The target is a PqqD family protein from Desulfosarcina ovata.

Target sequence: MSNMAAMRKPSSNQLTRTAALDCVPVKNSRVITRRMENGLVRITYPATQNTWFAKLANVFARKAPDRVFVRKLELDHLGTSVWHMIDARQSVQTIIRHFAAAQQLSSREAEVSVTQFLRELGRRGIIGMRQAP

Starting nanobody, numbered sequentially along the chain: QVQLVESGGALVQPGGSLRLSCAASGFNFIPSDERWYRQAPGKEREWVAGMNNPGRKTSYEDSVKGRFTISRDDARNTVYLQMNSLKPEDTAVYYCNVRRFLSYWGQGTQVTVSS

Every structure and effect described here comes from computer prediction, not from measurement.

The first mutant was F27L+L102M. The binder's F27, in CDR1, only grazed target Q116, while L102, in CDR3, rested against target L73, F117 and E120. This pair was predicted to bind more tightly and became the parent sequence. L27 made no lasting contact, but M102 reached target L121 as well, and binder S103 gained a hydrogen bond to the backbone of target E74. Flexible methionine may fit this largely hydrophobic patch better, though neither edit was tested alone.

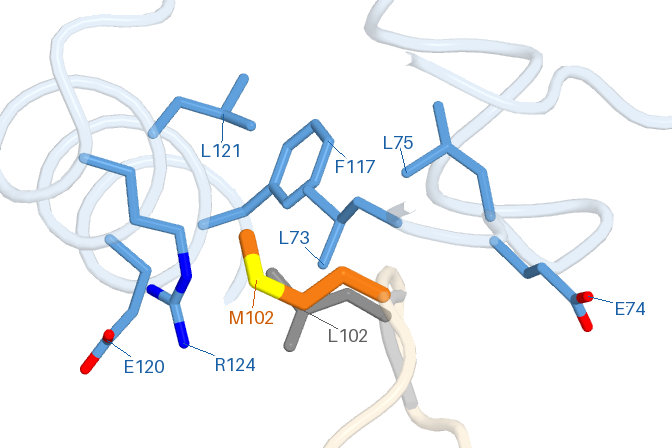
L102M near target L73, F117, E120 and L121, with the old side chain in gray, the new one in orange and target residues in blue. Only one of the repeated predictions is pictured each time, with dashes for its possible hydrogen bonds; some don't hold up in repeat predictions, and the text doesn't count them.

Next came P31L+R100Q. P31 in CDR1 had no consistent contact, and R100 in CDR3 only brushed target D76 and L78. Predicted binding tightened, so both edits were kept. L31 settled against target L78, Q103 and L105, and Q100 hydrogen-bonded to target Q116, which lost its bonds to binder G26 and N28. Covering more hydrophobic surface with leucine is a plausible benefit, but the credit belongs to the pair.

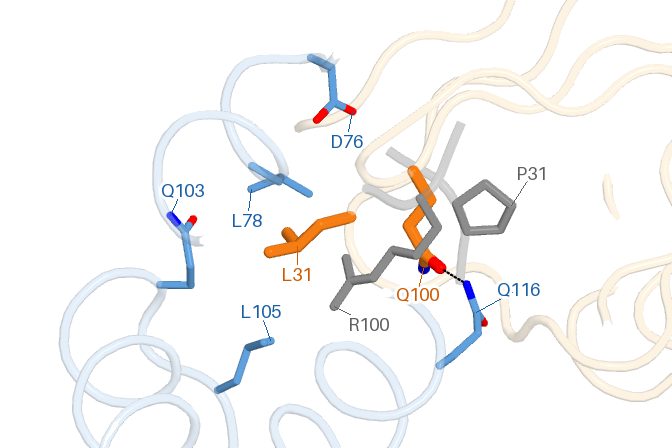
P31L+R100Q near target D76, L78, Q103, L105 and Q116, with the old binder laid onto the new pose.

N28T changed a CDR1 asparagine that by now made only glancing contact with target V112 and Q116. The mutant was predicted to bind more tightly and was carried forward. T28 packed against V112, and binder R99 against target D76, although Q100 lost its bond to Q116. Threonine's methyl group probably suits a valine neighbor better than asparagine's polar amide does.

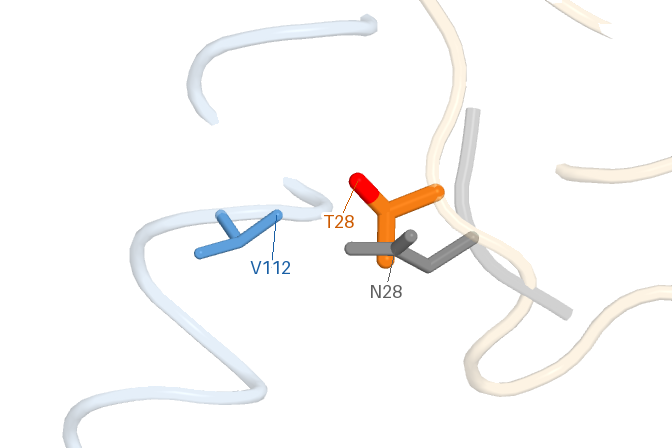
N28T beside target V112.

F101I+M102A altered adjacent CDR3 residues. F101 lay among target L78, G79, V82, F99, S113, V114 and F117, with its backbone hydrogen-bonded to D76, and M102 touched L73 and F117. The prediction was for far weaker binding, and the parent sequence stayed. No reliable pose emerged, so the new contacts are unknown. Shrinking both side chains may have left too much hydrophobic space unfilled.

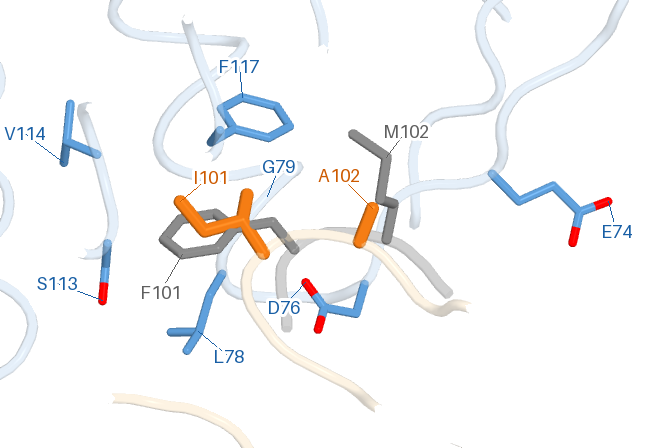
F101I+M102A near target D76, L78, G79, S113, V114 and F117.

L31I+F101W changed the same pocket-filling phenylalanine, along with the leucine lying against target L78, F99 and L105. This mutant was predicted to bind much more weakly and was dropped. Again the binder could not be placed with confidence. Tryptophan may be too large for the pocket, though isoleucine's different branching could also have contributed.

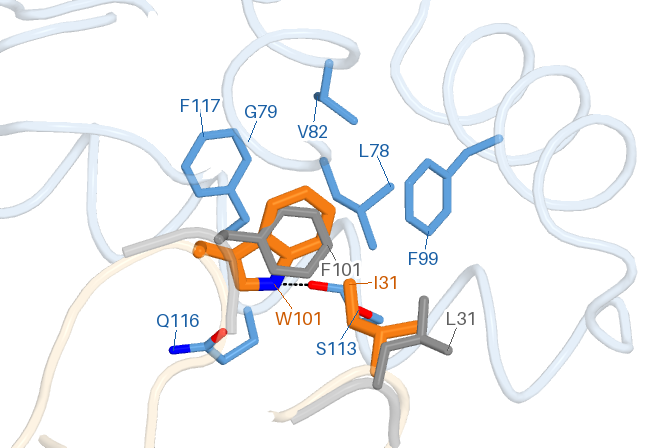
L31I+F101W near target L78, G79, V82, F99, S113 and F117.

M102F replaced only the methionine that touched target L73 and F117. Far weaker binding was predicted, and methionine was retained. The ring actually reached further, adding target L75, E120 and L121, but binder V2 lost its packing and backbone hydrogen bond with E120, and R99 came off D76. A rigid, bulky group here may gain local contacts by pushing the rest of the binder out of position.

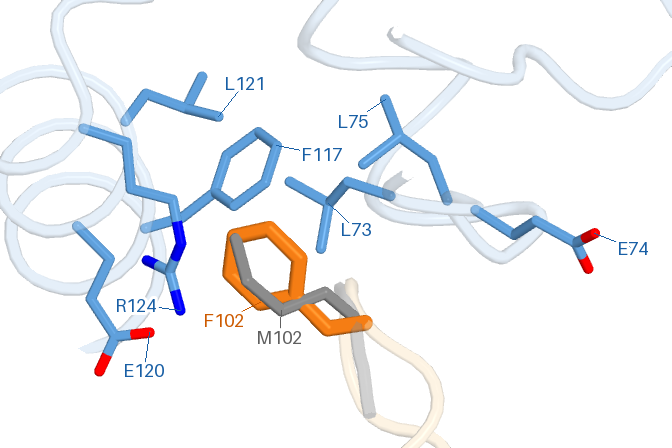
M102F among target L73, L75, F117, E120 and L121.

In F101Y+M102V, the edits again fell on the phenylalanine in the pocket and the methionine beside target L73 and F117. The pair was predicted to bind more weakly and was set aside. Y101 kept the backbone bonds to D76 and added a hydrogen bond to target S113, but lost V82. V102 still touched L73 and F117, while binder V2 separated from E120. Burying a hydroxyl may have cost more than its new bond repaid, or valine may have been too short.

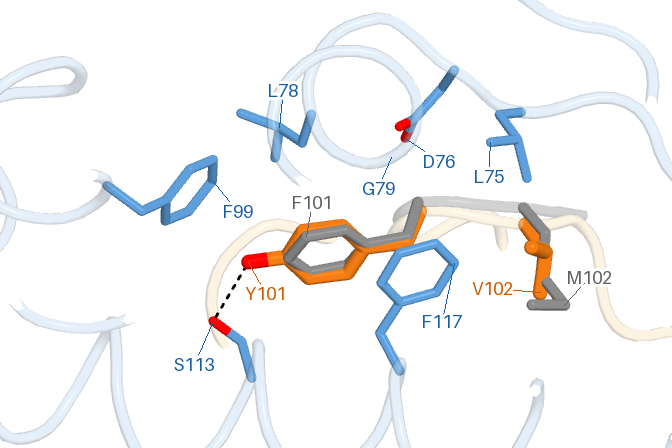
F101Y+M102V near target D76, L78, F99, S113 and F117.

R99A+Y104H edited either side of that CDR3 core. Binder R99 had leaned on target D76, while Y104 hydrogen-bonded to target Q116 and packed against E120. Predicted binding weakened, leaving the parent sequence unchanged. A99 hardly reached D76, and H104 held no stable contact. Both replacements were probably too short to do the old jobs, and alanine also removed a positive charge near an acidic residue.

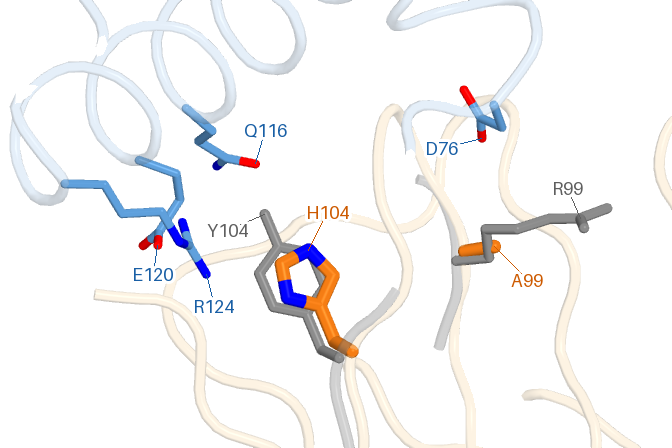
R99A+Y104H near target D76, Q116 and E120.

L27Y exchanged a CDR1 leucine that now rested on target Q116. The mutant was predicted to bind far more weakly and was discarded. Y27 still touched Q116, but several CDR3 contacts disappeared: binder R99 with target D76, F101 with V114, and Y104 with E120. The larger ring may have disturbed how the two loops sat together.

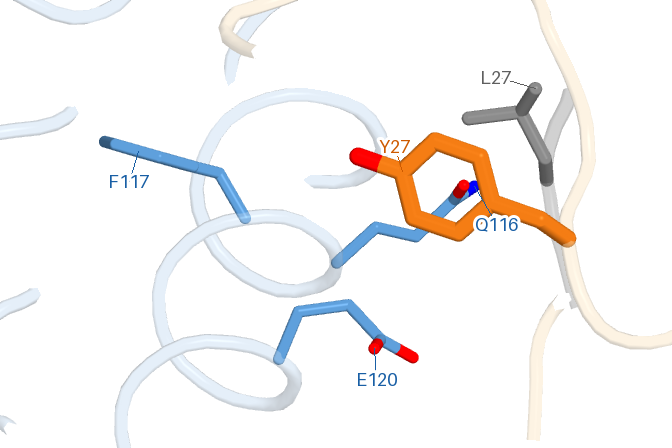
L27Y near target Q116, F117 and E120.

L27V+F101Y combined a smaller residue in place of the leucine on target Q116 with tyrosine in place of the pocket phenylalanine. Binding was predicted to be much weaker, so neither edit was kept. V27 scarcely met Q116, Y101 bonded to S113 but lost V114, and binder R99 and Y104 lost their packing. The drop exceeded that of F101Y+M102V, hinting that valine fits poorly at 27, although the effects could not be separated.

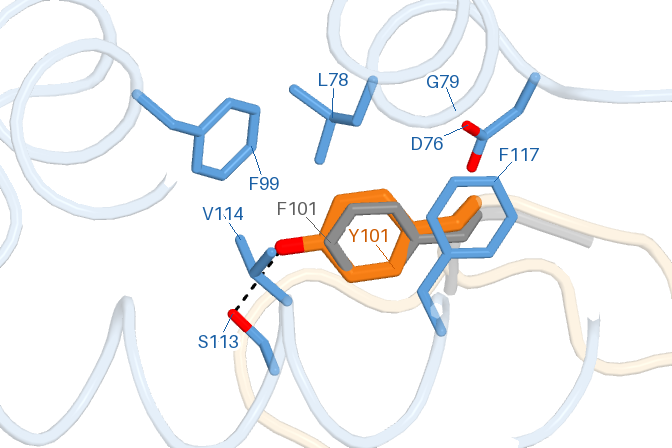
F101Y, from L27V+F101Y, near target D76, L78, F99, S113, V114 and F117.

G26I+L31V changed two CDR1 residues, a glycine that skimmed target Q116 and the leucine against target L78, F99 and L105. The mutant was predicted to bind about as tightly as the parent sequence, which stayed in place. I26 remained at the margin, and V31 held L78 and L105 while losing F99. That last contact appeared dispensable, at least in this combination.

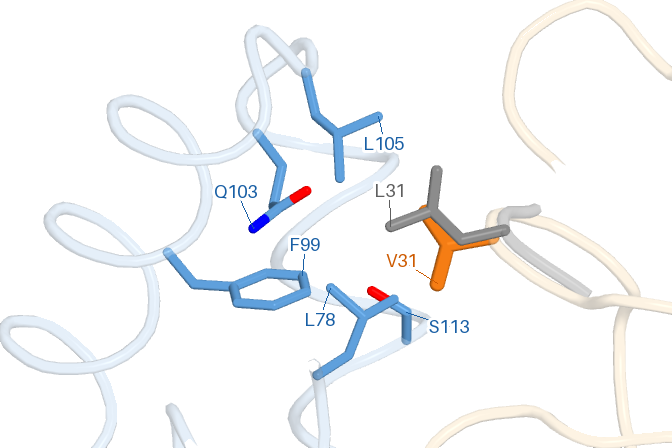
L31V, from G26I+L31V, near target L78, F99 and L105.

N53S edited a CDR2 residue with no regular target contact. Predicted binding was essentially unchanged, and the edit was not adopted. S53 likewise stayed clear of the target, which probably explains the indifference. Elsewhere, binder I30 gained target L105 while L31 lost target F99.

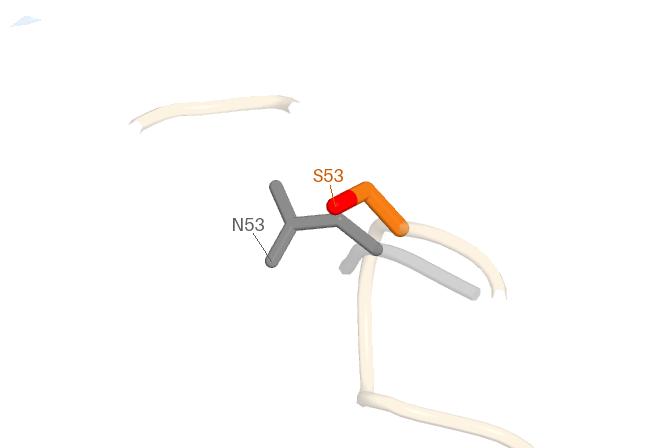
N53S, with no target residue close enough to draw.

G26E put an acidic side chain on the glycine at the fringe of target Q116. It was predicted to bind more tightly and joined the parent sequence. E26 lay near target E120, a pairing of like charges that would normally be unfavorable. Binder I30 picked up target L105, and F101 lost V114. These contacts do not explain the gain.

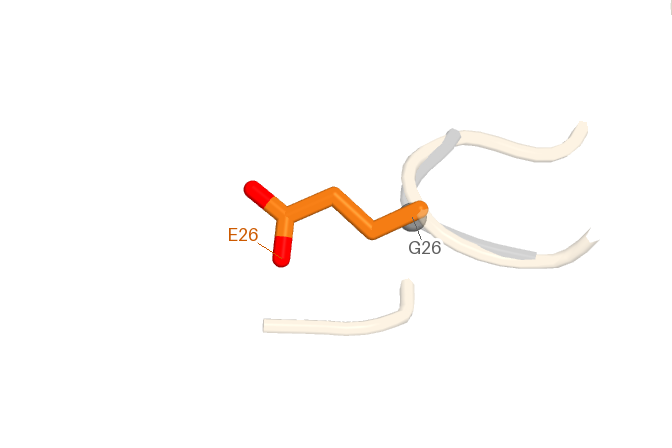
G26E, with no target residue close enough to draw.

T28L+Y104L replaced two hydroxyl-bearing residues. T28 packed against target V112 and by now hydrogen-bonded to Q116, including through its backbone, while Y104 lay on target E120. The prediction was for much weaker binding, and the pair was rejected. Neither leucine kept a dependable contact. CDR1 rearranged, with binder F29 moving onto target L78, L105 and S113 as I30 left E109 and V112. Losing threonine's polar anchor may have unsettled the loop, though the missing tyrosine could matter too.

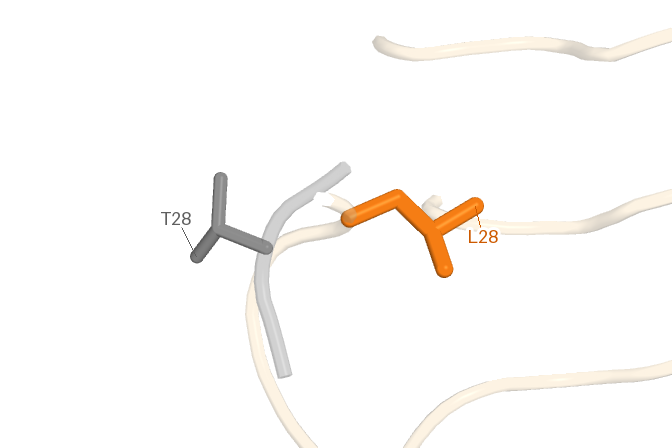
T28L, from T28L+Y104L, with the old binder laid onto the new pose and no target residue close enough to draw.

L27F+M102R restored phenylalanine where leucine now only grazed target Q116, and replaced the methionine against target L73, F117 and E120. This mutant was predicted to bind far more weakly and was not kept. F27 packed on Q116. R102 formed a salt bridge with E120 but lost F117 and approached the positively charged target R124, while binder Q1 and V2 lost their hold on R123 and E120. The salt bridge may not have offset the repulsion and lost packing, and the ring at 27 may have added to the cost.

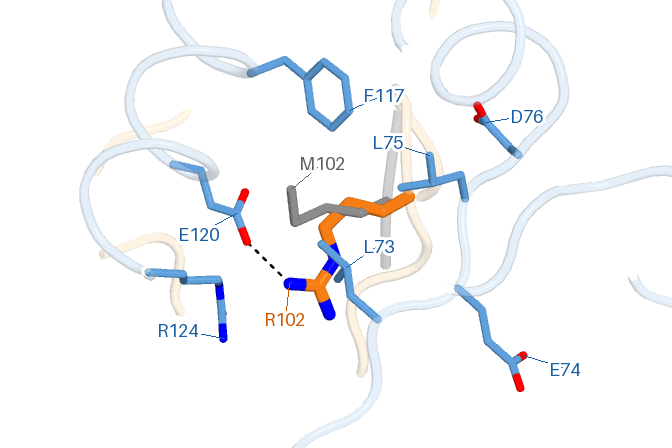
M102R, from L27F+M102R, near target L73, F117, E120 and R124.

The best design overall carried G26E+F27L+N28T+P31L+R100Q+L102M. It had a confidently modelled interface and was predicted to bind far more tightly than the starting nanobody.

Final sequence: QVQLVESGGALVQPGGSLRLSCAASELTFILSDERWYRQAPGKEREWVAGMNNPGRKTSYEDSVKGRFTISRDDARNTVYLQMNSLKPEDTAVYYCNVRQFMSYWGQGTQVTVSS

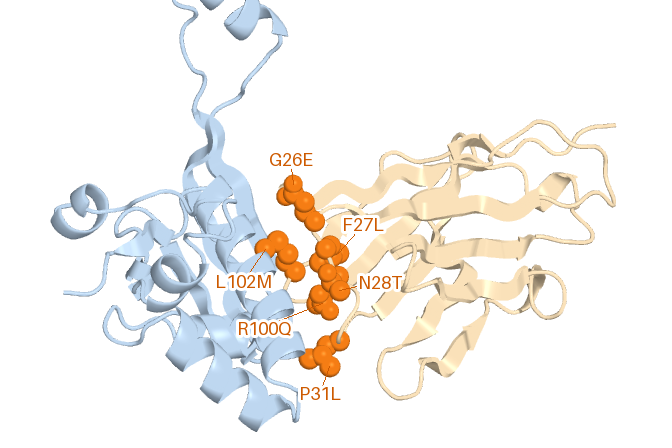
The final complex, with the target in pale blue, the binder in pale orange and side chains that differ from the start as orange spheres.

For this target, the predictions favored phenylalanine at binder position 101, filling the pocket lined by target L78, G79, V82, F99, S113 and F117 while its backbone bonded to D76. Every replacement there lost ground, though each came with a second edit. At 102 they favored a flexible, uncharged side chain such as methionine against target L73 and F117. Keeping R99 on target D76, and Y104 and framework V2 on target E120, also went with tighter predicted binding.

In CDR1, the predictions favored leucine at 27, a small polar threonine at 28 against target V112 and Q116, and aliphatic residues at 30 and 31 covering the surface around target L105. Glutamate at 26 helped for no evident reason. They argued against aromatic rings at 27 and 102, and against trusting an added hydrogen bond or salt bridge that comes at the expense of packing.